Mutations in a minibinder against a host attachment protein

The target was a host attachment protein from Pseudomonadota, possibly a single domain of it.

Target sequence: MLDTRKSLTMQATWVVVADRQCATIYTVPRGMARLRQLCELREFRAAAGRDGGRPGGREARTPDRAFTPGEQEACSFAVQVALHVEDARLERHFDELILVAAPTFLAYLRESLSQEARDAVIGEIPRHLNRAQRETLQGQVLRIL

Starting binder sequence: DTATLRREIKELERKARRAQRKAKEIKEARKKSGSDDDETERILKKLEGKMEDLKERLQKLNGKYFEAKKKEQ

Computed backbone of the complex, before any changes:
């Protein structure tokens, strides 16, 4: 087995920039210097428009639950992102991974990834970055690469 | 087991995306044609209810998946 032509892996680094509501995925093919946005994942929402069922405010953690409802939603989204990354890994769309997220969400994402996806991580940027900071992101990513 | 959960989650996600696309298509067609009838409104409300049910089920399964992955580590 070992005809590597049949198991083509794109030599590319994926950069996942995520928070509790949205994840933007970029690719940097080997030998290139610029991030190219591939897609954007958003927390799933009902078609009735915005998240109109959600009560305002935060809910406290109770002794009989591991997470608050807000934390549970964040863990759920982290799983959504991790499964997307795993599908792409199995389809050989990248061989290296960089994760960019605030420390708490970064931890959720790491714990949701497969071991193989975690092994592909070559760097982490434990900061919340919005879309306006994309040029800063490119400099930070290139320092890891 | 996480393989079973992953498969189940992906199936629900596929259903949710399909419902979401259909609702979007119906809304766009209604907007372009200017027509507004009770049948279309009923279909949209049904799709909205389905998507809410799928969202709740997905959040539950994703939570189980997260806990299972955490235990593997």
């Amino acid at each position: 087995m070992l005809d590597t032509r049949k198991s083509l892996t794109m030599q590319a680094t994926w950069v996942v920039v995520a928070d509790r509501q949205c994840a933007t995925i970029y690719t940097v093919p080997r030998g290139m210097a610029r991030l190219r946005q591939l897609c954007e994942l958003r927390e799933f929402r009902a078609a009735a428009g915005r998240d109109g069922g959600r009560p305002g405010g935060r809910e406290a953690r109770t002794p009989d639950r591991a997470f608050t409802p807000g934390e549970q939603e964040a863990c759920s989204f982290a799983v959504q992102v991790a499964l997307h990354v795993e599908d792409a890994r199995l389809e050989r769309h990248f061989d290296e991974l960089i994760l960019v997220a605030a420390p708490t969400f970064l931890a959720y994402l790491r714990e949701s990834l497969s071991q193989e996806a975690r092994d592909a991580v070559i760097g982490e940027i434990p900061r919340h970055l919005n879309r306006a900071q994309r040029e800063t992101l490119q400099g930070q990513v290139l320092r890891i690469l | 087991d996480t393989a079973t959960l992953r498969r189940e989650i992906k199936e629900l996600e596929r259903k949710a995306r399909r419902a979401q696309r259909k609702a979007k298509e119906i809304k766009e067609a209604r907007k372009k044609s200017g027509s507004d009838d009770d049948e279309t409104e009923r279909i949209l409300k049904k799709l909205e209810g389905k998507m809410e049910d799928l969202k709740e089920r997905l959040q539950k399964l994703n939570g189980k998946y997260f806990e299972a992955k955490k235990k593997e580590q």

All structures and binding effects reported here were computed, not measured.

Step 1. If Q59K/Q73N were introduced, binding would probably be severely compromised. In the starting design, the initial reference, Q59 on helix 2 only grazed the target, while Q73 at the binder's C-terminus hydrogen-bonded to the backbone of target E111 and lay against R118. The shorter asparagine may have fallen short of these partners, but the variant gave no reliable pose in which to check this.

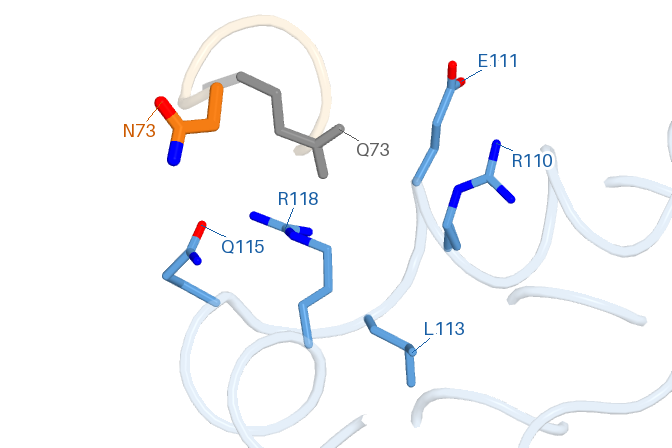
Q73N overlaid on the earlier pose near target E111, L113 and R118, with the old side chain gray, the new one orange and target residues blue. The close-ups each come from a single predicted structure, whose polar contacts are dashed; the description keeps to bonds found in a majority of the models.

Step 2. The E13R/K27E/Q59L variant showed greatly reduced predicted binding and could not be placed confidently on the target. On helix 1, E13 had brushed target Q80 and K27 had no lasting contact. Q59 was also marginal, so the old contacts did not explain the loss.

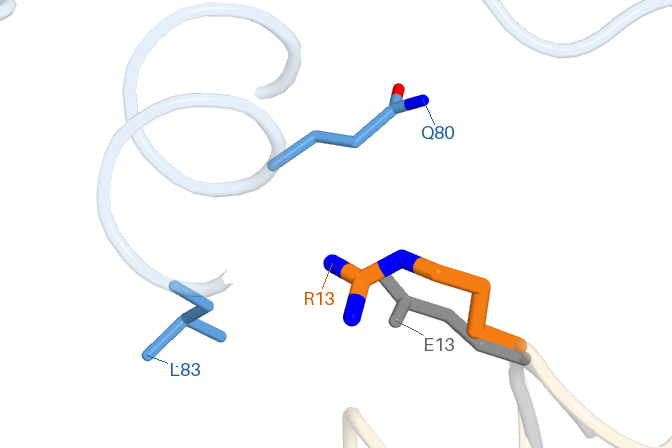
E13R overlaid on the earlier pose beside target Q80 and L83.

Step 3. For M51Y/Y65I/F66V, predicted binding worsened sharply, with no dependable pose. All three helix 2 residues had supplied packing: M51 against target F44 and A46, Y65 against V79 and L83, and F66 among F67, C75, V79, Y108 and E111. The smaller, β-branched replacements at 65 and 66 plausibly left this largely hydrophobic surface uncovered, although M51Y may also have contributed.

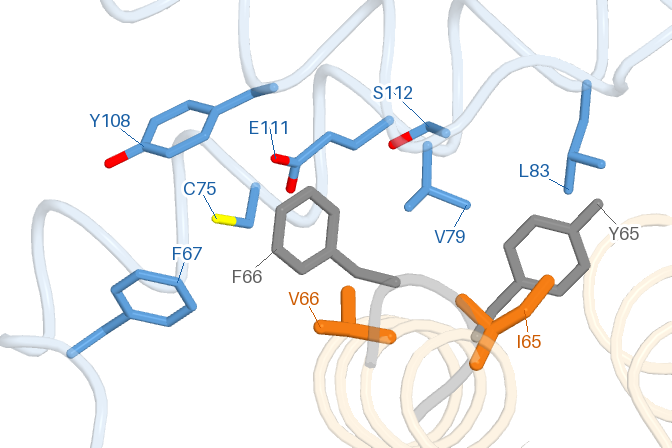
F66V and Y65I overlaid on the earlier pose near target F67, V79, L83 and Y108.

Step 4. Introducing K27E/K69N gave an improvement in predicted binding. Near the end of helix 2, K69 had only skimmed the target, whereas N69 hydrogen-bonded to the backbone of target E111, S112 and L113. A short amide is well suited to such exposed main-chain groups. Binder Q73 gave up its bond to E111, bonding instead to R118 and the L113 backbone. Position 27 remained without steady contact, which suggested N69 as the source of the gain, though it was not tested alone. This variant became the reference.

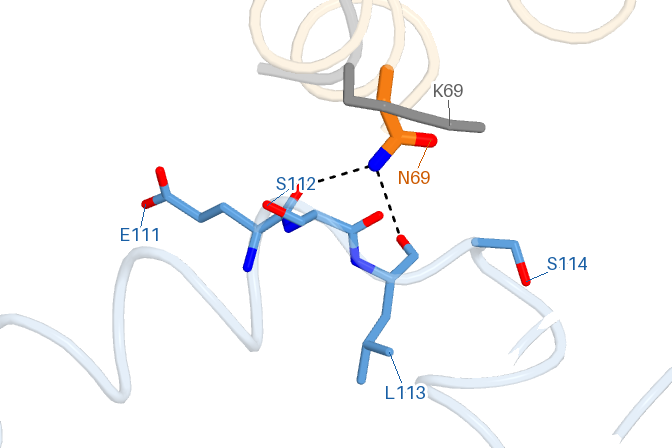
K69N beside target E111, S112, L113 and S114.

Step 5. The modelled effect of E48K/M51I/Q73N was to weaken binding greatly. On helix 2, K48 lost the glutamate's faint contact with target A46 and A47, I51 no longer reached F44 or A46, and neighbouring binder E52 also left A46. N73 kept only glancing contacts where glutamine had hydrogen-bonded. The shorter side chains at 51 and 73 may thus have loosened both ends of the interface.

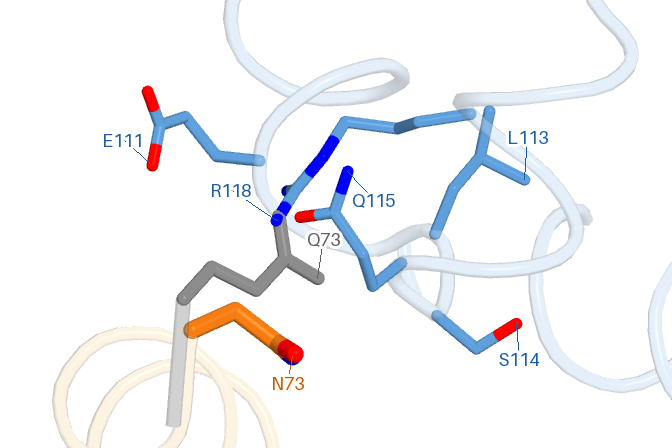
Q73N near target L113, Q115 and R118.

Step 6. The binder was altered by E48Y/K70S, and its predicted grip stayed about the same. Like the residues they replaced on helix 2, Y48 only grazed target A46 and S70 only grazed E111. Such peripheral contact probably explained the tolerance for different size and charge. Neither mutation was kept.

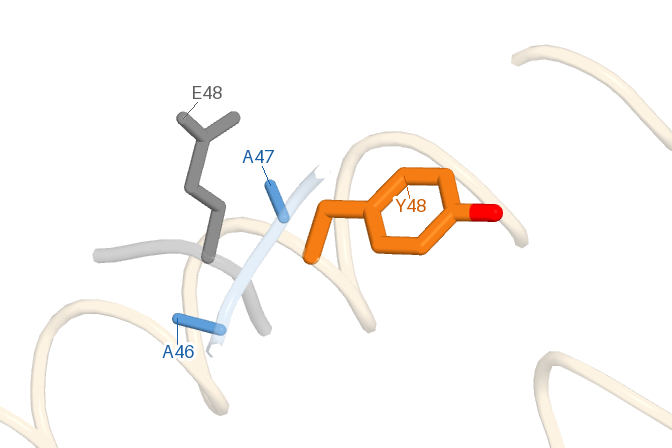
E48Y beside target A46 and A47.

Step 7. If Q20R/M51I/K55V were made, binding would probably be much poorer. Q20 on helix 1 and M51 and K55 on helix 2 had all rested against target F44. The variant adopted a different pose, in which I51 still met F44, but V55 lay on target S76, V79 and Q80, and R20 lay on L83 and H84 and formed a salt bridge with D87. Disturbing the long side chains around the F44 ring may have allowed this shift.

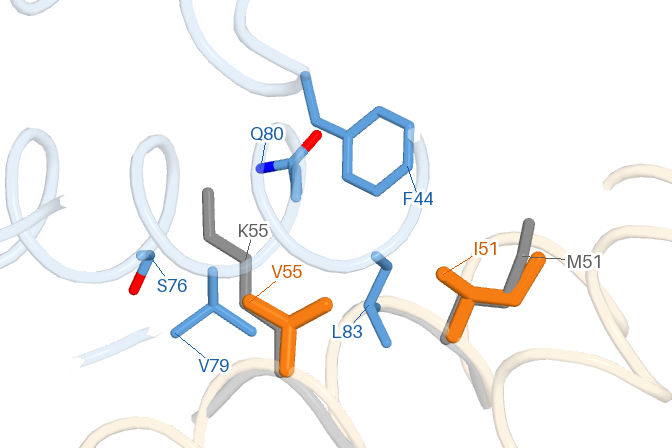
K55V and M51I, with the old binder overlaid on the new pose, near target F44, S76, V79 and Q80.

Step 8. The R6Q/R17K variant showed reduced predicted binding. Early in helix 1, R6 had lain against target L83 and formed a salt bridge with D87. Neutral Q6 preserved the packing but not the bridge. Position 17 had no steady contact with either side chain, so the missing charge at 6 was the likelier cause.

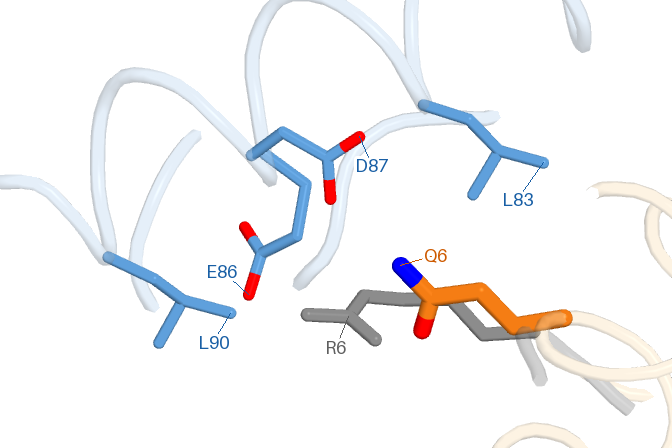
R6Q beside target L83 and D87.

Step 9. With L58F/N69H, predicted binding worsened markedly. In the middle of helix 2, L58 had skimmed target S76, and F58 now pressed on Q80. H69 lay against target S112 and retained the backbone hydrogen bond to L113, but lost those to E111 and S112. Binder F66 also left target C75 and Y108, and binder Q20 left F44. Either bulky ring could have displaced the helix from its close fit.

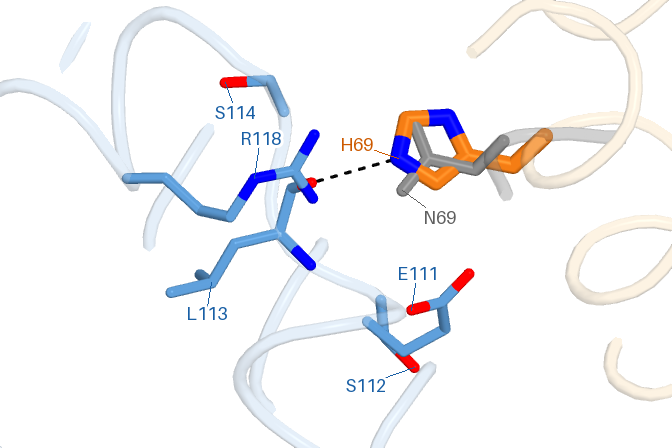
N69H beside target E111, S112 and L113.

Step 10. Introducing E13H/E48D/L58E produced a decline in predicted binding. H13 gained packing on target Q80, D48 stayed marginal, and E58 made no steady contact. Binder M51 lost target A46, and binder F66 lost V79. Placing a charge at the formerly hydrophobic position 58 may have unsettled helix 2, but its effect could not be separated from the others.

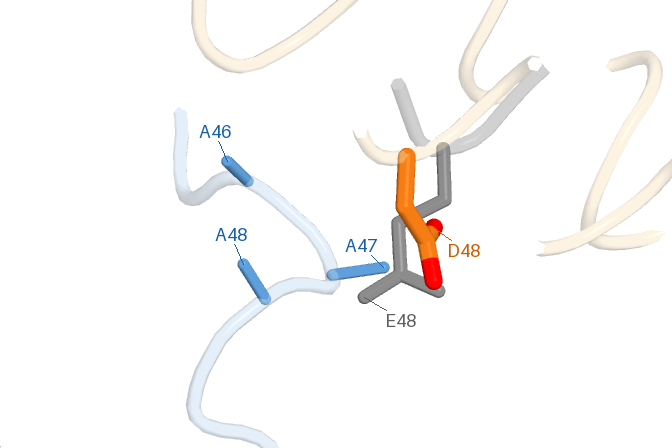
E48D near target A46, A47 and A48.

Step 11. What E13T/N62Y did to predicted binding was weaken it. T13 lost the light touch on target Q80. On helix 2, N62 had hydrogen-bonded to the side chain and backbone of target S76 while packing on S76 and V79. Y62 extended the packing to Q80 but lacked those bonds, although binder Q59 gained one to S76. Binder M51 left target F44 and binder E52 left A46, suggesting that the large ring shifted the helix.

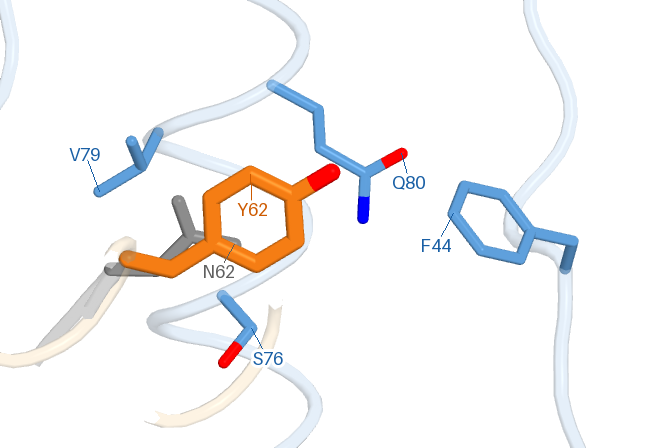
N62Y near target S76, V79 and Q80.

Step 12. The binder was altered by R6Y/L58Q/N69D, and its predicted grip loosened severely, leaving no trustworthy pose. Tyrosine could not reproduce the R6 salt bridge to target D87. Aspartate matched N69 in size but could not donate side-chain hydrogen bonds to backbone carbonyls, and would bring negative charge near target E111. Either change, or making L58 polar, might have contributed.

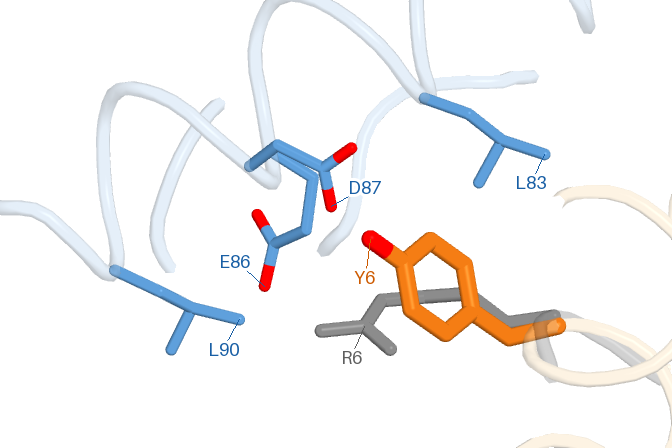
R6Y overlaid on the earlier pose near target L83, E86 and D87.

Step 13. If R6Y/K10E/F66L were made, binding would probably be badly compromised. No convincing pose emerged. R6 and K10, a turn apart on helix 1, had both paired with target D87, and the mutations removed both positive charges while adding a potentially repulsive acid. Leucine also offered less surface than F66 had presented to target C75, V79, Y108 and E111.

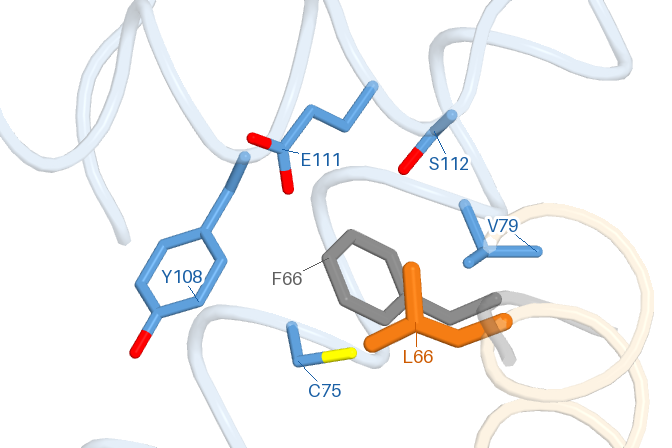
F66L overlaid on the earlier pose among target C75, V79, Y108 and E111.

Step 14. The R6E/A16L/L58A variant showed far weaker predicted binding and no reliable placement. E6 reversed the charge facing target D87, beside the equally acidic E86, making repulsion a plausible cause. The variant also enlarged A16, which had sat against target F44 from helix 1, and truncated L58. Their separate effects were unknown.

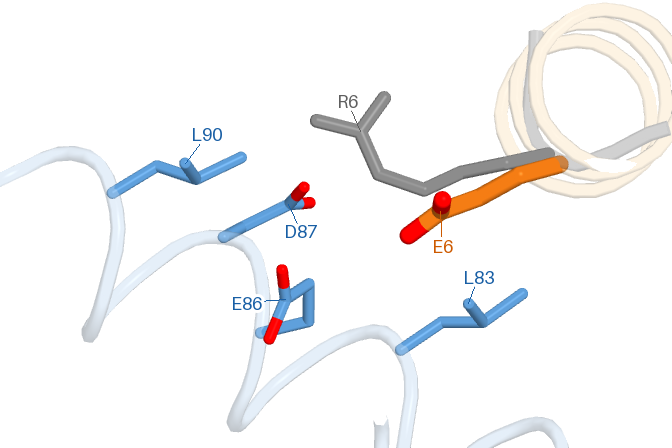
R6E overlaid on the earlier pose near target E86 and D87.

Step 15. For A16K/Q59T/F66R, predicted binding worsened greatly. K16 exchanged packing on target F44 for a salt bridge with E43, and T59 remained marginal. R66 paired with target E111 and still met V79, but lost C75 and Y108. Binder Y65 gained a hydrogen bond to the target S112 backbone, while binder E52, K55 and N62 lost contacts with A46, F44 and the S76 backbone, respectively. The new surface salt bridges apparently could not replace the hydrophobic packing.

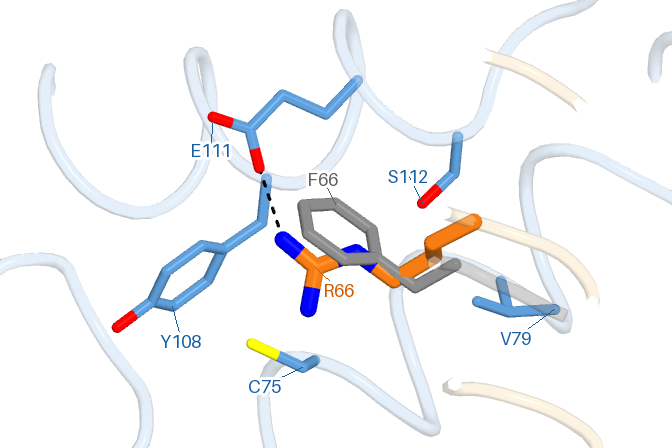
R66 in place of F66 among target C75, V79, Y108 and E111.

Step 16. Introducing R6K/N62Q/G63F gave stronger predicted binding. K6 preserved the packing on target L83 and the bridge to D87. Q62 still lay on S76 and V79 without the asparagine's hydrogen bonds, while binder Q59 now packed on S76 and formed a backbone hydrogen bond with it. Glycine at 63 had made no steady contact, but F63 reached target F67, Q72 and C75, and binder F66 also engaged F67. Extending the aromatic cluster and removing a helix-destabilizing glycine probably helped, although no variant isolated G63F. This variant became the reference.

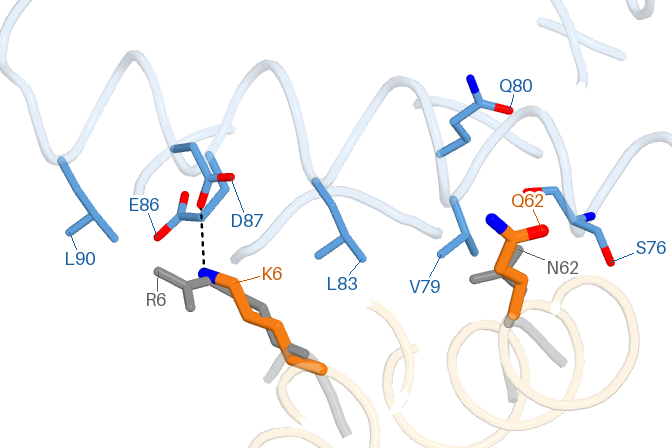
R6K and N62Q near target S76, V79, L83 and D87.

Step 17. The modelled effect of A16I/R17L/E52D was to leave binding essentially as it was. I16 maintained the contact with target F44, and L17 and binder L58 joined it, but binder Q20 and M51 withdrew. D52 stayed on target A46 and added a hydrogen bond to the A47 backbone. Binder K55 gained target R45, and binder Q59 gained target E73. The gains and losses seemed to offset one another, and the mutations were not kept.

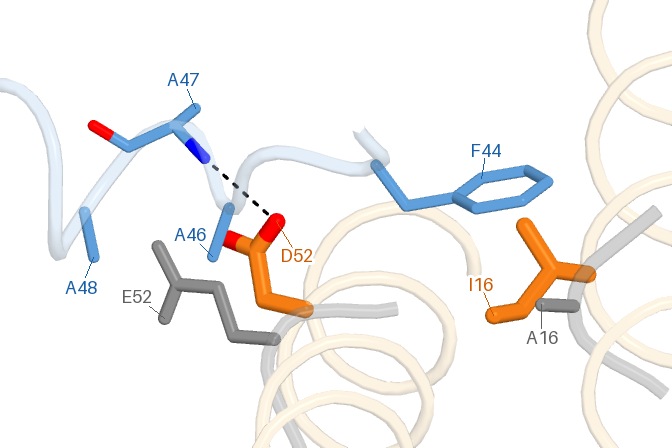
E52D and A16I near target F44, A46 and A47.

The best design was that of step 16, carrying R6K/K27E/N62Q/G63F/K69N. Its predicted binding was far better than that of the starting design, and its interface was modelled with confidence.

Final binder sequence: DTATLKREIKELERKARRAQRKAKEIEEARKKSGSDDDETERILKKLEGKMEDLKERLQKLQFKYFEANKKEQ

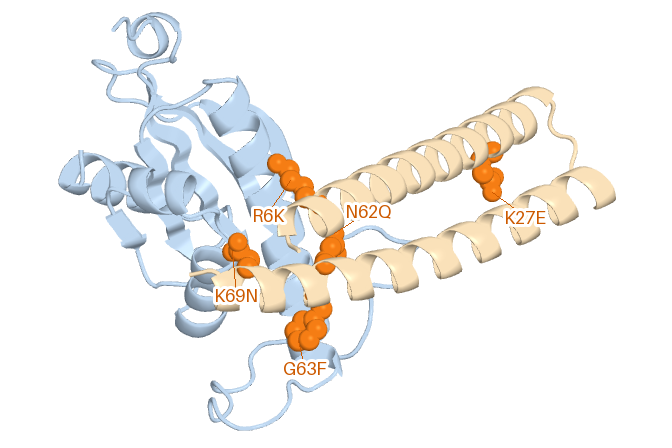
The final complex, with the target pale blue, the binder pale orange and the side chains that differ from the start shown as orange spheres.

For this target, the predictions favored aromatic binder residues at 63, 65 and 66, covering the surface formed by target F67, C75, V79, L83 and Y108, with I9 adding cover on L83. They favored positive side chains at binder 6 and 10 opposite target D87, asparagine at 69 for the backbone of target E111 to L113, and glutamine at 73 to reach R118. An amide side chain suited binder 62, over target S76 and V79. Target F44 and A46 called for close packing, supplied by binder A16, Q20, M51, E52 and K55, with some room for rearrangement.

Because mutations were always combined, the cautions remained inferences. The predictions disfavored neutral or acidic residues at binder 6, smaller or charged residues at 66, a large ring at 62, histidine or aspartate at 69, shortening at 73, and replacement of M51 or L58. Additional salt bridges did not appear to justify giving up hydrophobic packing.